# Side-chain swaps in a minibinder against a DsbA family protein

The target was a DsbA family protein.

Target sequence: MNDSSSARPAAVLDVWCELECADCRTALDDLRALRARYGDRLELRLRHFPLEKHKHAFAAAQAAEEAAEQGQAWPYIEAVLGRVEDLNRKGEPFLIEAARELGLDAEEFDTALIDGRHILIVDADQAEGKAIGVTGTPTYVIDGELLDGSKSQEGLRERIEEIADRLLAEQEA

Starting minibinder: MALTPEERRERYKELRREWRDLEAEEREFEAENEGDDSDETLRTLAWFERELKKLRDGIWDAGYEEFLKNGGFPPERR

Modelled complex:
């Protein structure tokens, strides 16, 4: 089997987060830097971990899944995290308005926040996070190493880069 | 009597709408009473929190158990 164009290896970074978390907002700069450095060689995956103390986190996780269904997951995640105070103050109406501002189907968003179509994805992510030891957000997982950013994010991007560089070098060799 | 999958989905939707409506009422109450820490206001906020929690617990039960009990599988990793 010698399909060189489709066989390029990818390192995977899972980011356990939720959209009412100010620390996840702070992490966006690091995520952007990682995307800029590695491009498609590092796959960033948002993993839902809605914290019970954040009233709208569960709805926001479902909203992020609806944005993904409509092809705009990361723009939506960035828009909501960039205005986390508005989510807290305005609640679910803000989630729908953010979708409208991005040109997404706001009527479908409103339905999706009610009908439960994304519950299983969110619940599965949260259950897996708990099982592997996630206790706060953001928490990164790369190559099985858990890096808990819920207390401090200092040095975590550098550690992620160290692991990613190793993985990509091993797969290219 | 156990609910059918369709009845559980409708129950979930009903609870979600009730939660959304009650949460909006709490937000309006908080805005109208900003800075008021009288016993009456605090008692009303505690009532909202208790009722919202009851609805959230019901939403959790209706959504999660329904999907698992009726052959739902966790979605594949994205």
């Amino acid at each position: 089997m010698n399909d060189s164009s489709s066989a390029r290896p990818a390192a995977v970074l899972d980011v356990w987060c939720e959209l009412e978390c100010a620390d996840c907002r702070t992490a966006l700069d690091d995520l952007r830097a990682l995307r800029a450095r590695y491009g498609d060689r590092l796959e960033l995956r948002l993993r839902h971990f809605p914290l019970e103390k954040h009233k709208h986190a569960f709805a926001a996780a479902q909203a992020a899944e609806e944005a993904a269904e409509q092809g705009q997951a990361w723009p939506y995640i960035e828009a909501v995290l960039g205005r986390v105070e508005d989510l807290n103050r305005k609640g679910e109406p803000f989630l729908i308005e953010a979708a409208r501002e991005l040109g997404l189907d706001a009527e479908e968003f409103d339905t999706a926040l009610i009908d439960g179509r994304h519950i299983l994805i969110v619940d599965a992510d949260q259950a897996e996070g708990k099982a592997i030891g996630v206790t706060g957000t953001p928490t990164y997982v790369i190559d099985g190493e858990l890096l808990d950013g819920s207390k401090s994010q200092e040095g975590l991007r550098e550690r992620i880069e160290e692991i990613a560089d190793r993985l990509l070098a091993e797969q290219e060799a | 009597m156990a609910l059918t999958p369709e009845e559980r989905r409708e129950r979930y939707k009903e609870l979600r709408r009730e939660w959304r409506d009650l949460e909006a009422e709490e937000r309006e109450f908080e805005a109208e009473n900003e800075g008021d820490d009288s016993d009456e206001t605090l008692r009303t906020l505690a009532w909202f929190e208790r009722e919202l929690k009851k609805l959230r617990d019901g939403i959790w039960d209706a959504g999660y158990e329904e999907f698992l009990k009726n052959g739902g599988f966790p979605p594949e990793r994205r």

Every structure and binding outcome here was predicted by computer, and none was measured.

## Variant 1

In the binder's first helix, arginine 16 was swapped to alanine. The arginine had formed a salt bridge with target Glu92, hydrogen-bonded to the Leu113 backbone and touched Ile114.

Predicted binding tightened, and the swap was kept. Ala16 still touched target Ile114, while binder Pro5 and Arg8 gained contact with target Leu120. A small side chain may have let the helix settle better, outweighing the lost salt bridge.

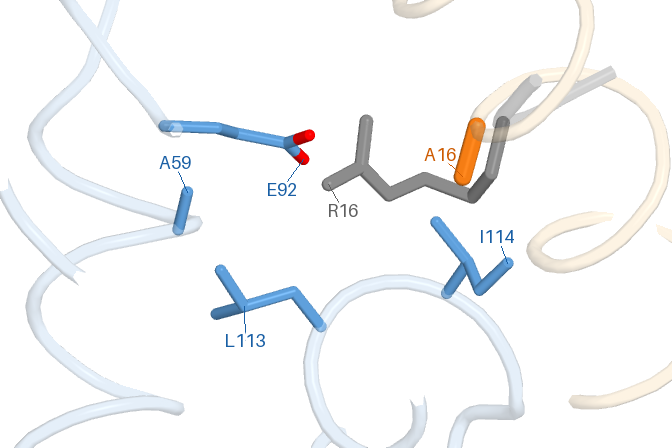
Arginine 16 to alanine, with the old side chain gray, the new one orange, and target Glu92, Leu113 and Ile114 blue. In every panel, a dashed line is a polar contact in that particular model; the discussion ignores those that don't recur across predictions.

## Variant 2

The second helix took two swaps, tryptophan 60 to arginine and glycine 63 to serine. The tryptophan had lain against target Pro50, Leu51, Glu52, Phe58 and Gln126; the glycine had grazed Asp123.

This variant was predicted to bind more tightly, and both swaps were carried forward. Arg60 still met target Pro50 and Phe58 and hydrogen-bonded to the Leu51 and His54 backbone, while binder Ser63 found no steady partner. Arginine's hydrogen-bond donors may suit that target loop, though neither swap was tested alone.

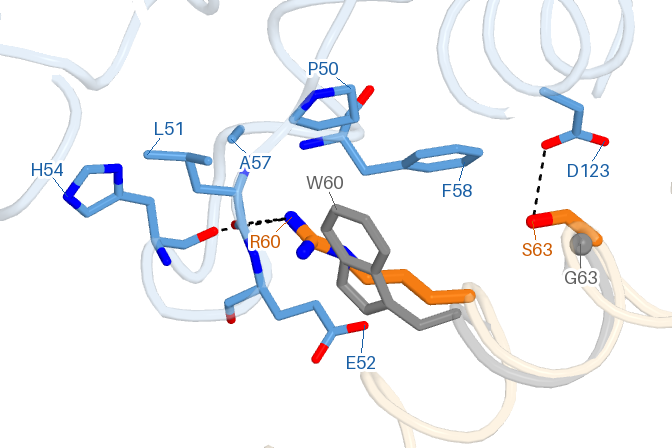
Tryptophan 60 to arginine and glycine 63 to serine, near target Leu51, His54, Phe58 and Asp123.

## Variant 3

Lysine 53, a second-helix residue without steady target contact, was swapped to histidine.

Predicted binding was about the same, so the swap was dropped. The histidine found no lasting partner either.

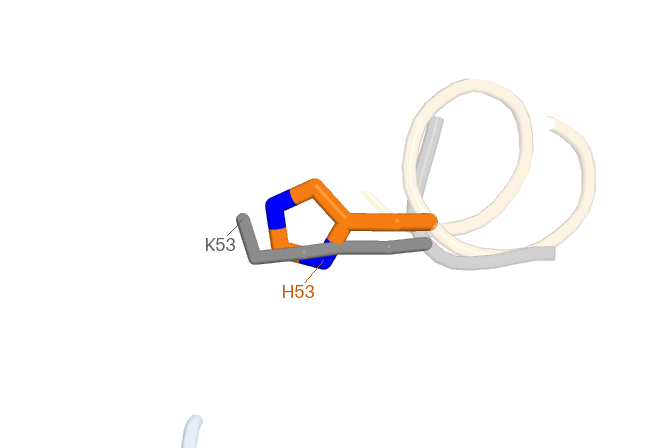
Lysine 53 to histidine, with no target residue close enough to draw.

## Variant 4

This variant combined tyrosine 12 to phenylalanine, lysine 13 to threonine and arginine 60 to leucine. In the first helix, the tyrosine had nestled against target Phe58, Ile114, Gly116 and Ile119, hydrogen-bonding to Gln62 and the Leu113 backbone, and the lysine had touched Asp115. The arginine had held the target's Leu51 loop.

It was predicted to bind far more weakly than the best design so far. Phe12 kept the packing, Thr13 engaged target Ile114, and Leu60 touched target Glu52 and Phe58. Phenylalanine and leucine side chains cannot hydrogen-bond, which may explain the loss.

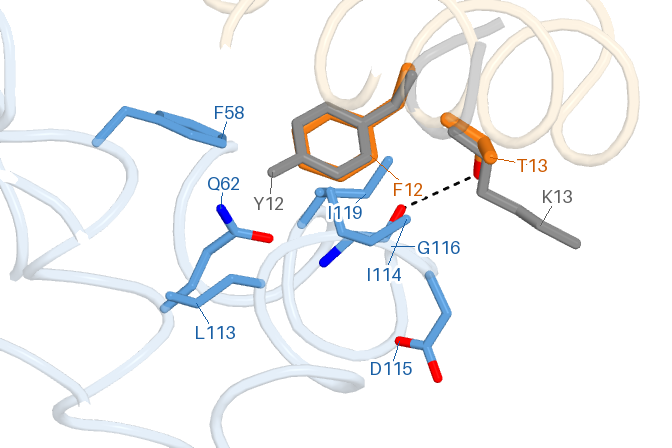
Tyrosine 12 to phenylalanine and lysine 13 to threonine, near target Gln62, Ile114 and Asp115.

## Variant 5

Lysine 53 to histidine returned, alongside arginine 56 to aspartate and glutamate 66 to isoleucine. Of these second-helix residues, only the arginine had steadily touched the target, at Lys55.

With tighter predicted binding, this became the best design so far. His53 and Asp56 both met target Lys55, and Ile66 reached target Ile119. Removing a positive charge beside a lysine and adding hydrophobic contact could each have helped; the histidine alone had made little difference.

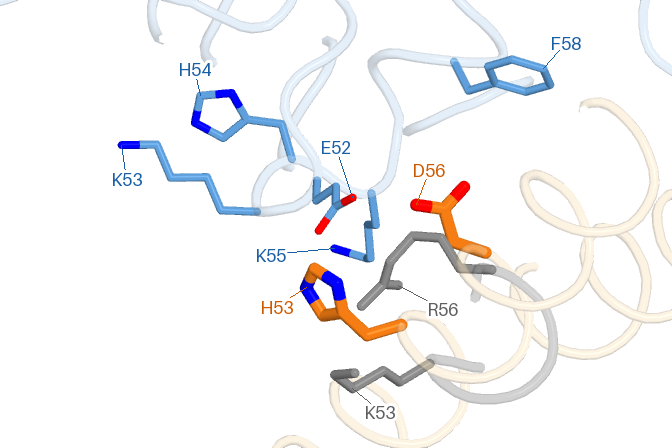
Arginine 56 to aspartate and lysine 53 to histidine, near target Glu52 and Lys55.

## Variant 6

Next came proline 5 to glutamate, tryptophan 19 to phenylalanine and proline 74 to alanine. In the first helix, Pro5 had lacked a steady partner and Trp19 had rested on target Lys55 and His56. In the binder's tail, Pro74 had brushed target Ala124.

The variant was predicted to bind more tightly, and all three swaps stayed. Glu5 remained free, Phe19 kept the tryptophan's partners, and Ala74 met target Leu120 and Ile121. Better tail packing is one possible reason.

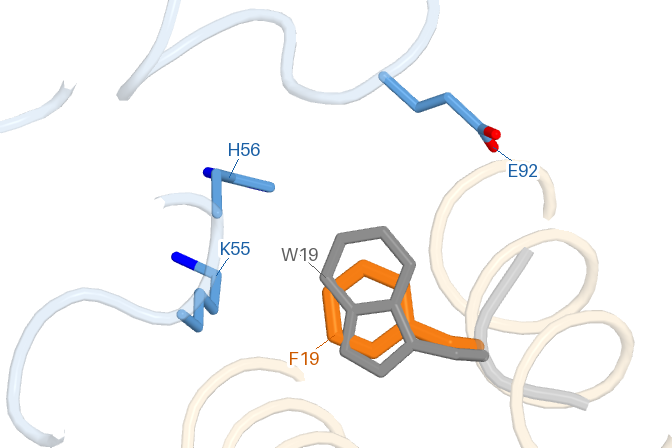
Tryptophan 19 to phenylalanine, near target Lys55, His56 and Glu92.

## Variant 7

Phenylalanine 19, seated against target Lys55 and His56, was swapped to histidine.

Predicted binding weakened, so phenylalanine stayed. Histidine only skimmed those residues, suggesting that this spot favors a larger, less polar ring.

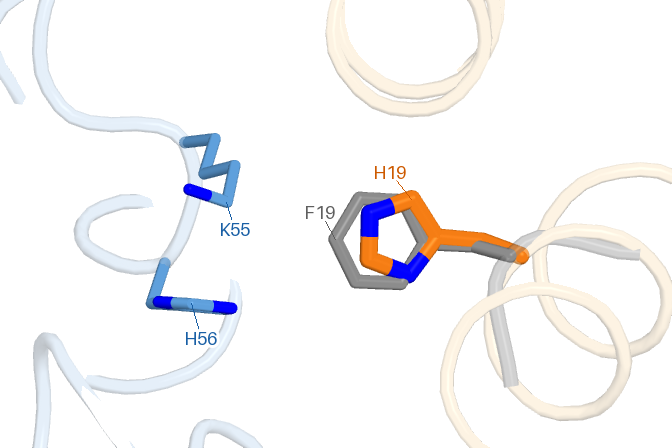
Phenylalanine 19 to histidine, beside target Lys55 and His56.

## Variant 8

The tail's tip took arginine 77 to tyrosine and arginine 78 to proline. Arg77 had paired with target Asp125 near the like-charged Arg47, and binder Arg78 with target Glu69.

Predicted binding hardly moved, and neither swap was kept. Neither new residue held the target, so those salt bridges probably contributed little.

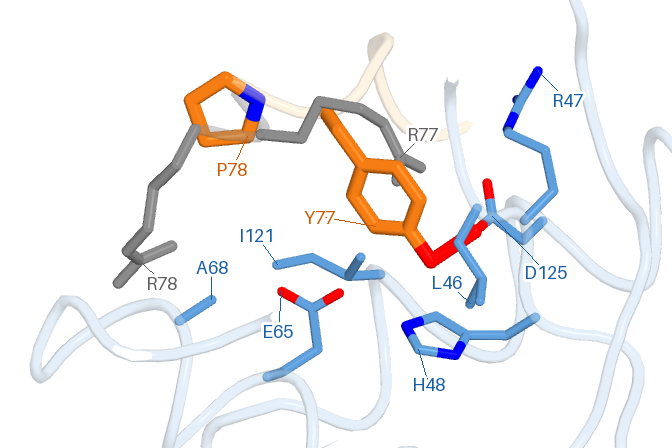
Arginine 77 to tyrosine and arginine 78 to proline, near target Arg47, Glu65 and Asp125.

## Variant 9

Arginine 20 to asparagine was paired with phenylalanine 67 to valine. From the first helix, the arginine had formed salt bridges with target Glu92 and Asp110. From the second, the phenylalanine had covered target Leu120, Asp123, Ala124 and Ala127.

The pair was predicted to bind far more weakly and was discarded. Asn20 merely grazed target Pro93, and Val67 touched target Ile119 and Leu120. Lost charge pairing, lost aromatic coverage or both could be responsible.

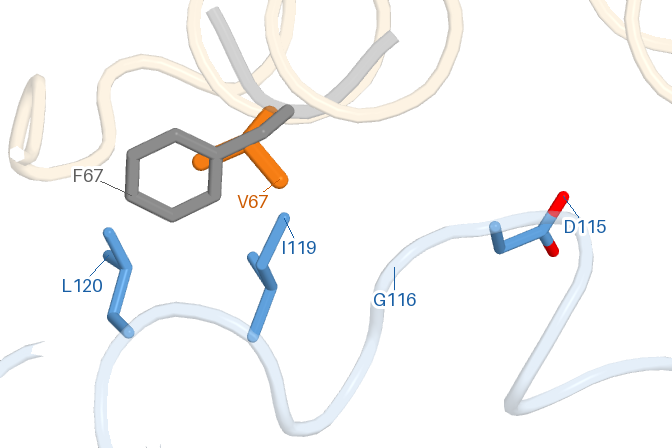
Phenylalanine 67 to valine, near target Ile119 and Leu120, with the old binder laid onto the new pose.

## Variant 10

The swaps were glutamate 10 to alanine, lysine 13 to arginine and glutamate 49 to aspartate. Glu10 had lacked steady contact, Lys13 had touched target Ile114 and Asp115, and Glu49, in the binder's second helix, had paired with target Lys55.

Predicted affinity held level, and none was adopted. Arg13 and Asp49 preserved their predecessors' charges and partners, which likely explains the tolerance.

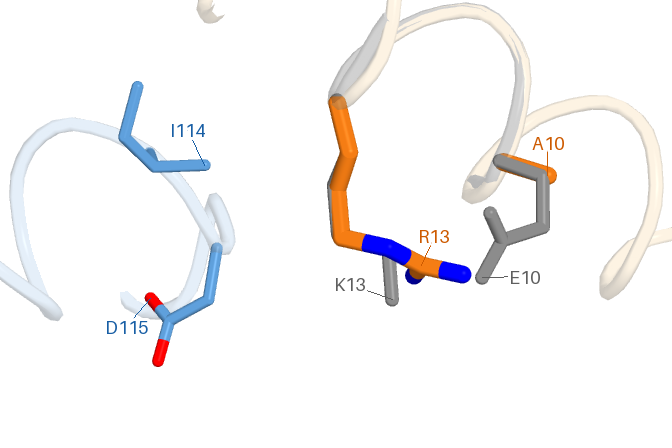
Lysine 13 to arginine and glutamate 10 to alanine, with target Ile114 and Asp115.

## Variant 11

Arginine 77, paired with target Asp125 and close to target Arg47, was swapped to alanine.

The variant was predicted to bind about as tightly and was set aside. Ala77 made no steady contact; losing an attraction and a repulsion together may have balanced out.

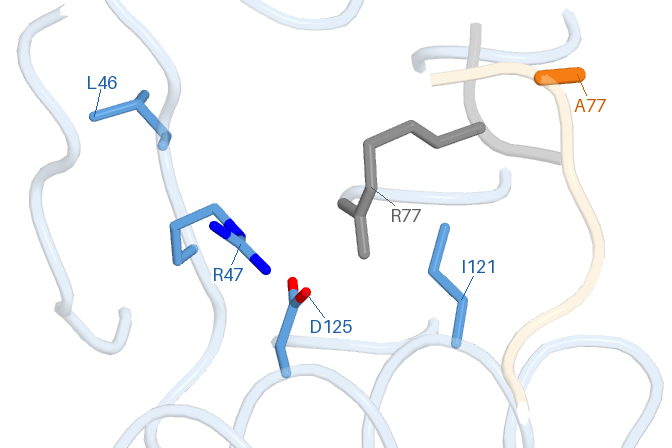
Arginine 77 to alanine, near target Arg47 and Asp125.

## Variant 12

Lysine 13 to arginine came with arginine 60 to tryptophan and isoleucine 66 to aspartate. On the target, the lysine had touched Ile114 and Asp115, the arginine Phe58 and the Leu51 loop, and the isoleucine Ile119.

Predicted binding was far weaker, and the swaps were dropped. The binder could not be placed reliably, so contacts offer no explanation. Since Arg13 had been tolerated earlier, the other swaps are likelier causes.

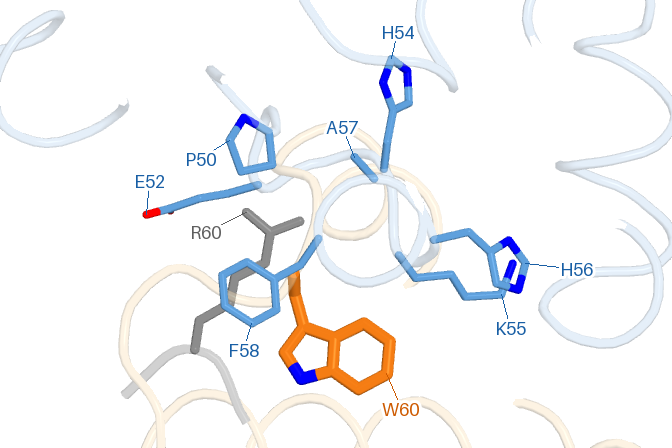
Arginine 60 to tryptophan, near target Pro50, His54 and Phe58, with the variant laid onto the earlier pose.

## Variant 13

This variant carried alanine 16 to arginine, arginine 60 to glutamine and serine 63 to valine. Ala16 had touched target Ile114, and Arg60 the target's Leu51 loop. Ser63 had by then settled against target Phe58 and Ile119, hydrogen-bonding to Asp123.

It was predicted to bind far more weakly than the best design so far. Arg16 regained its salt bridge to target Glu92, but Gln60 and Val63 lacked their predecessors' hydrogen bonds. Those losses, or renewed bulk at position 16, may have been costly.

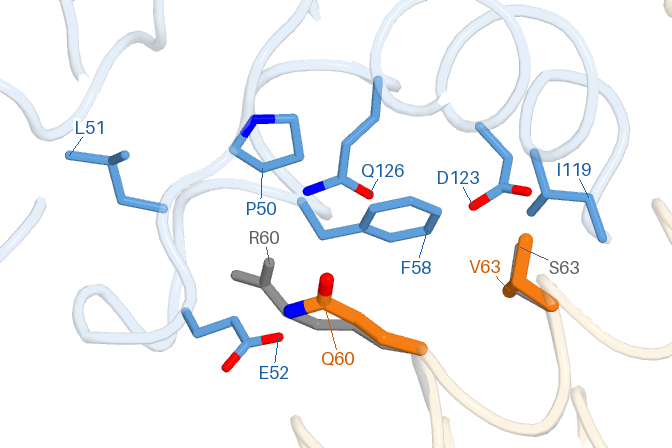
Arginine 60 to glutamine and serine 63 to valine, near target Leu51, Phe58 and Asp123.

## Variant 14

Glutamate 23 to alanine and isoleucine 66 to leucine accompanied arginine 60 to glutamine. The first-helix glutamate had hydrogen-bonded to target His56 and the Glu92 backbone, the isoleucine had met target Ile119, and the arginine had held the target loop.

Predicted affinity fell steeply, and nothing was kept. Ala23 lost contact, Leu66 only brushed the target, and Gln60 touched target Phe58 without bonding to the loop. Losing Arg60 was a plausible cause, though not an isolated one.

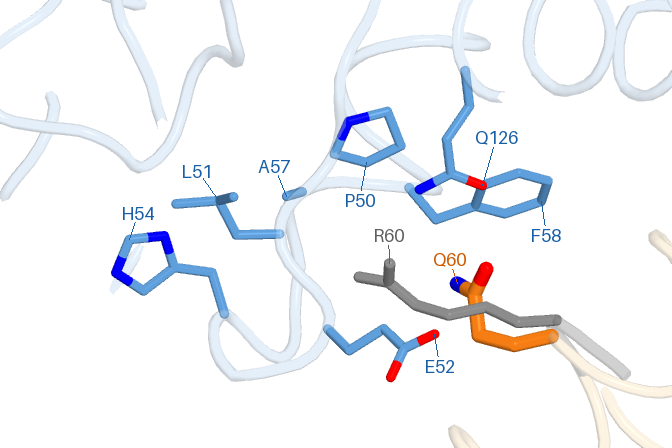
Arginine 60 to glutamine, near target Pro50, Leu51, His54 and Phe58.

## Variant 15

Arginine 9, hydrogen-bonded from the first helix to the target's Gly116 backbone, was swapped to lysine.

Predicted binding was essentially unchanged, and arginine stayed. Lys9 lost the bond, which therefore seemed dispensable.

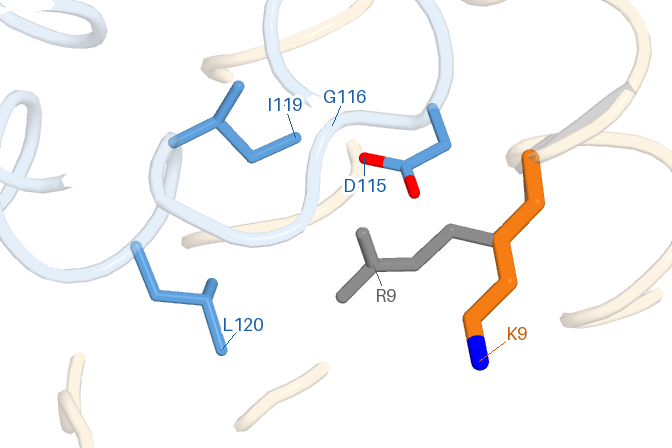
Arginine 9 to lysine, near target Asp115 and Gly116.

## Variant 16

Arginine 78, the binder's end residue and a salt-bridge partner of target Glu69, was swapped to tyrosine.

In predicted binding, the variant only matched the best design so far. Tyr78 had no steady partner, again suggesting that the tail's tip mattered little.

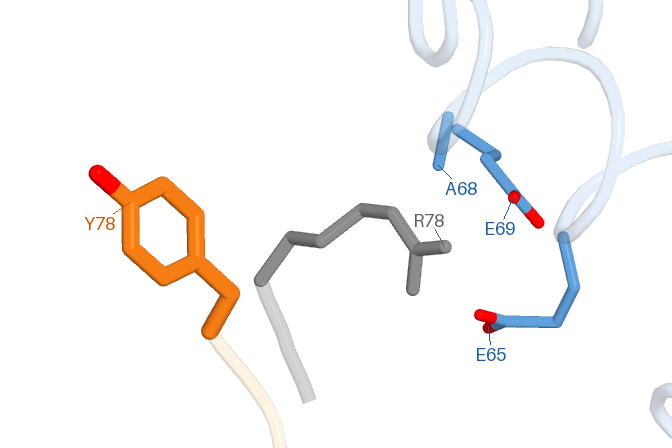
Arginine 78 to tyrosine, near target Glu65 and Glu69.

## Variant 17

Glutamate 49 to aspartate joined aspartate 56 to lysine and proline 75 to arginine. Both acidic residues had contacted target Lys55, and the tail proline had lain on target Leu120 and Ile121.

No clear change in binding was predicted, so none was retained. Asp49 kept the salt bridge, Arg75 touched target Ile121, and Lys56 met target Lys55 and bonded to the Glu52 backbone. Binder Arg60 traded its bonds to target Leu51 and His54 for bonding to Gln126, so gains may have offset losses.

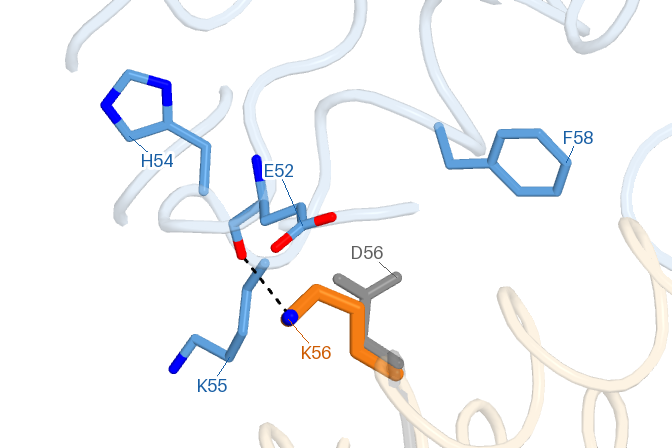
Aspartate 56 to lysine, near target Glu52 and Lys55.

## Variant 18

Alanine 16 to serine was combined with serine 63 to leucine and phenylalanine 67 to tyrosine. On the target, the alanine had touched Ile114, the serine Phe58, Ile119 and Asp123, and the phenylalanine the helix face from Leu120 to Ala127.

The variant was predicted to bind far more weakly and was discarded. No trustworthy placement emerged, so crowding by the larger side chains is only a guess.

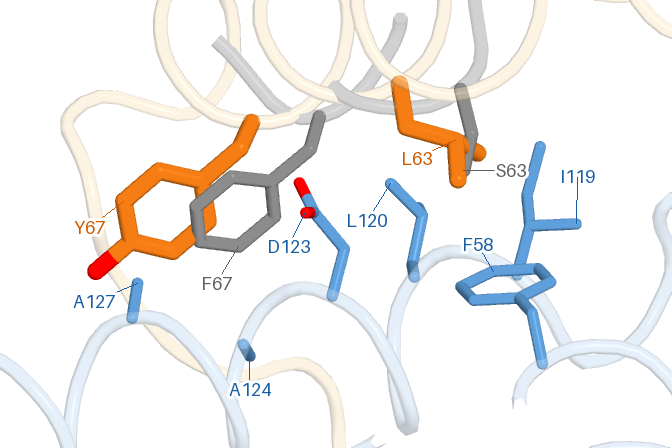
Phenylalanine 67 to tyrosine and serine 63 to leucine, near target Phe58, Leu120 and Asp123.

## What this target wants from a binder

The best design overall was variant 6, which also carried the swaps of variants 1, 2 and 5. It was predicted to bind far more tightly than the start, with a confidently modelled interface.

Final sequence: MALTEEERRERYKELAREFRDLEAEEREFEAENEGDDSDETLRTLAWFERELHKLDDGIRDASYEIFLKNGGFAPERR

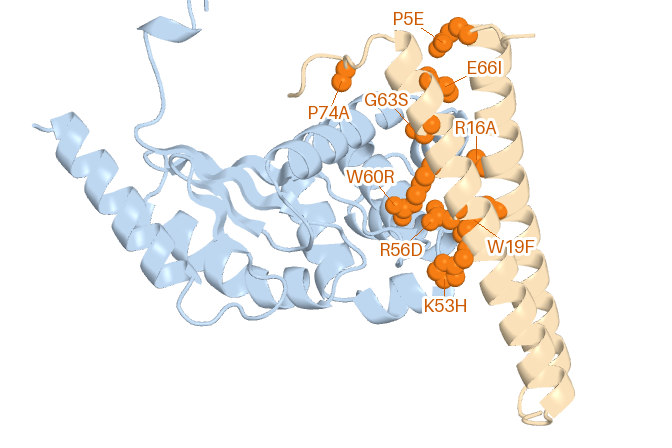
The final complex, with the target pale blue, the binder pale orange and changed side chains as orange spheres.

On the binder's first helix, the predictions favored a small residue at 16, against target Ile114, and a hydrophobic ring at 19, against target Lys55 and His56. Single swaps supported both.

Combined swaps pointed less directly to binder Tyr12 bonding to target Gln62, Arg20 pairing with target Glu92 and Asp110, and Arg60 reaching the target's Leu51 loop. They also favored a small polar residue at binder position 63 and hydrophobic Ile66 and Phe67 along the target helix bearing Ile119 and Leu120.

The predictions argued against arginine at 16, histidine at 19, and every combination that removed Arg60 or enlarged Ser63. Binder positions 9, 77 and 78 tolerated the swaps tried, a reminder that a modelled salt bridge or hydrogen bond need not add affinity.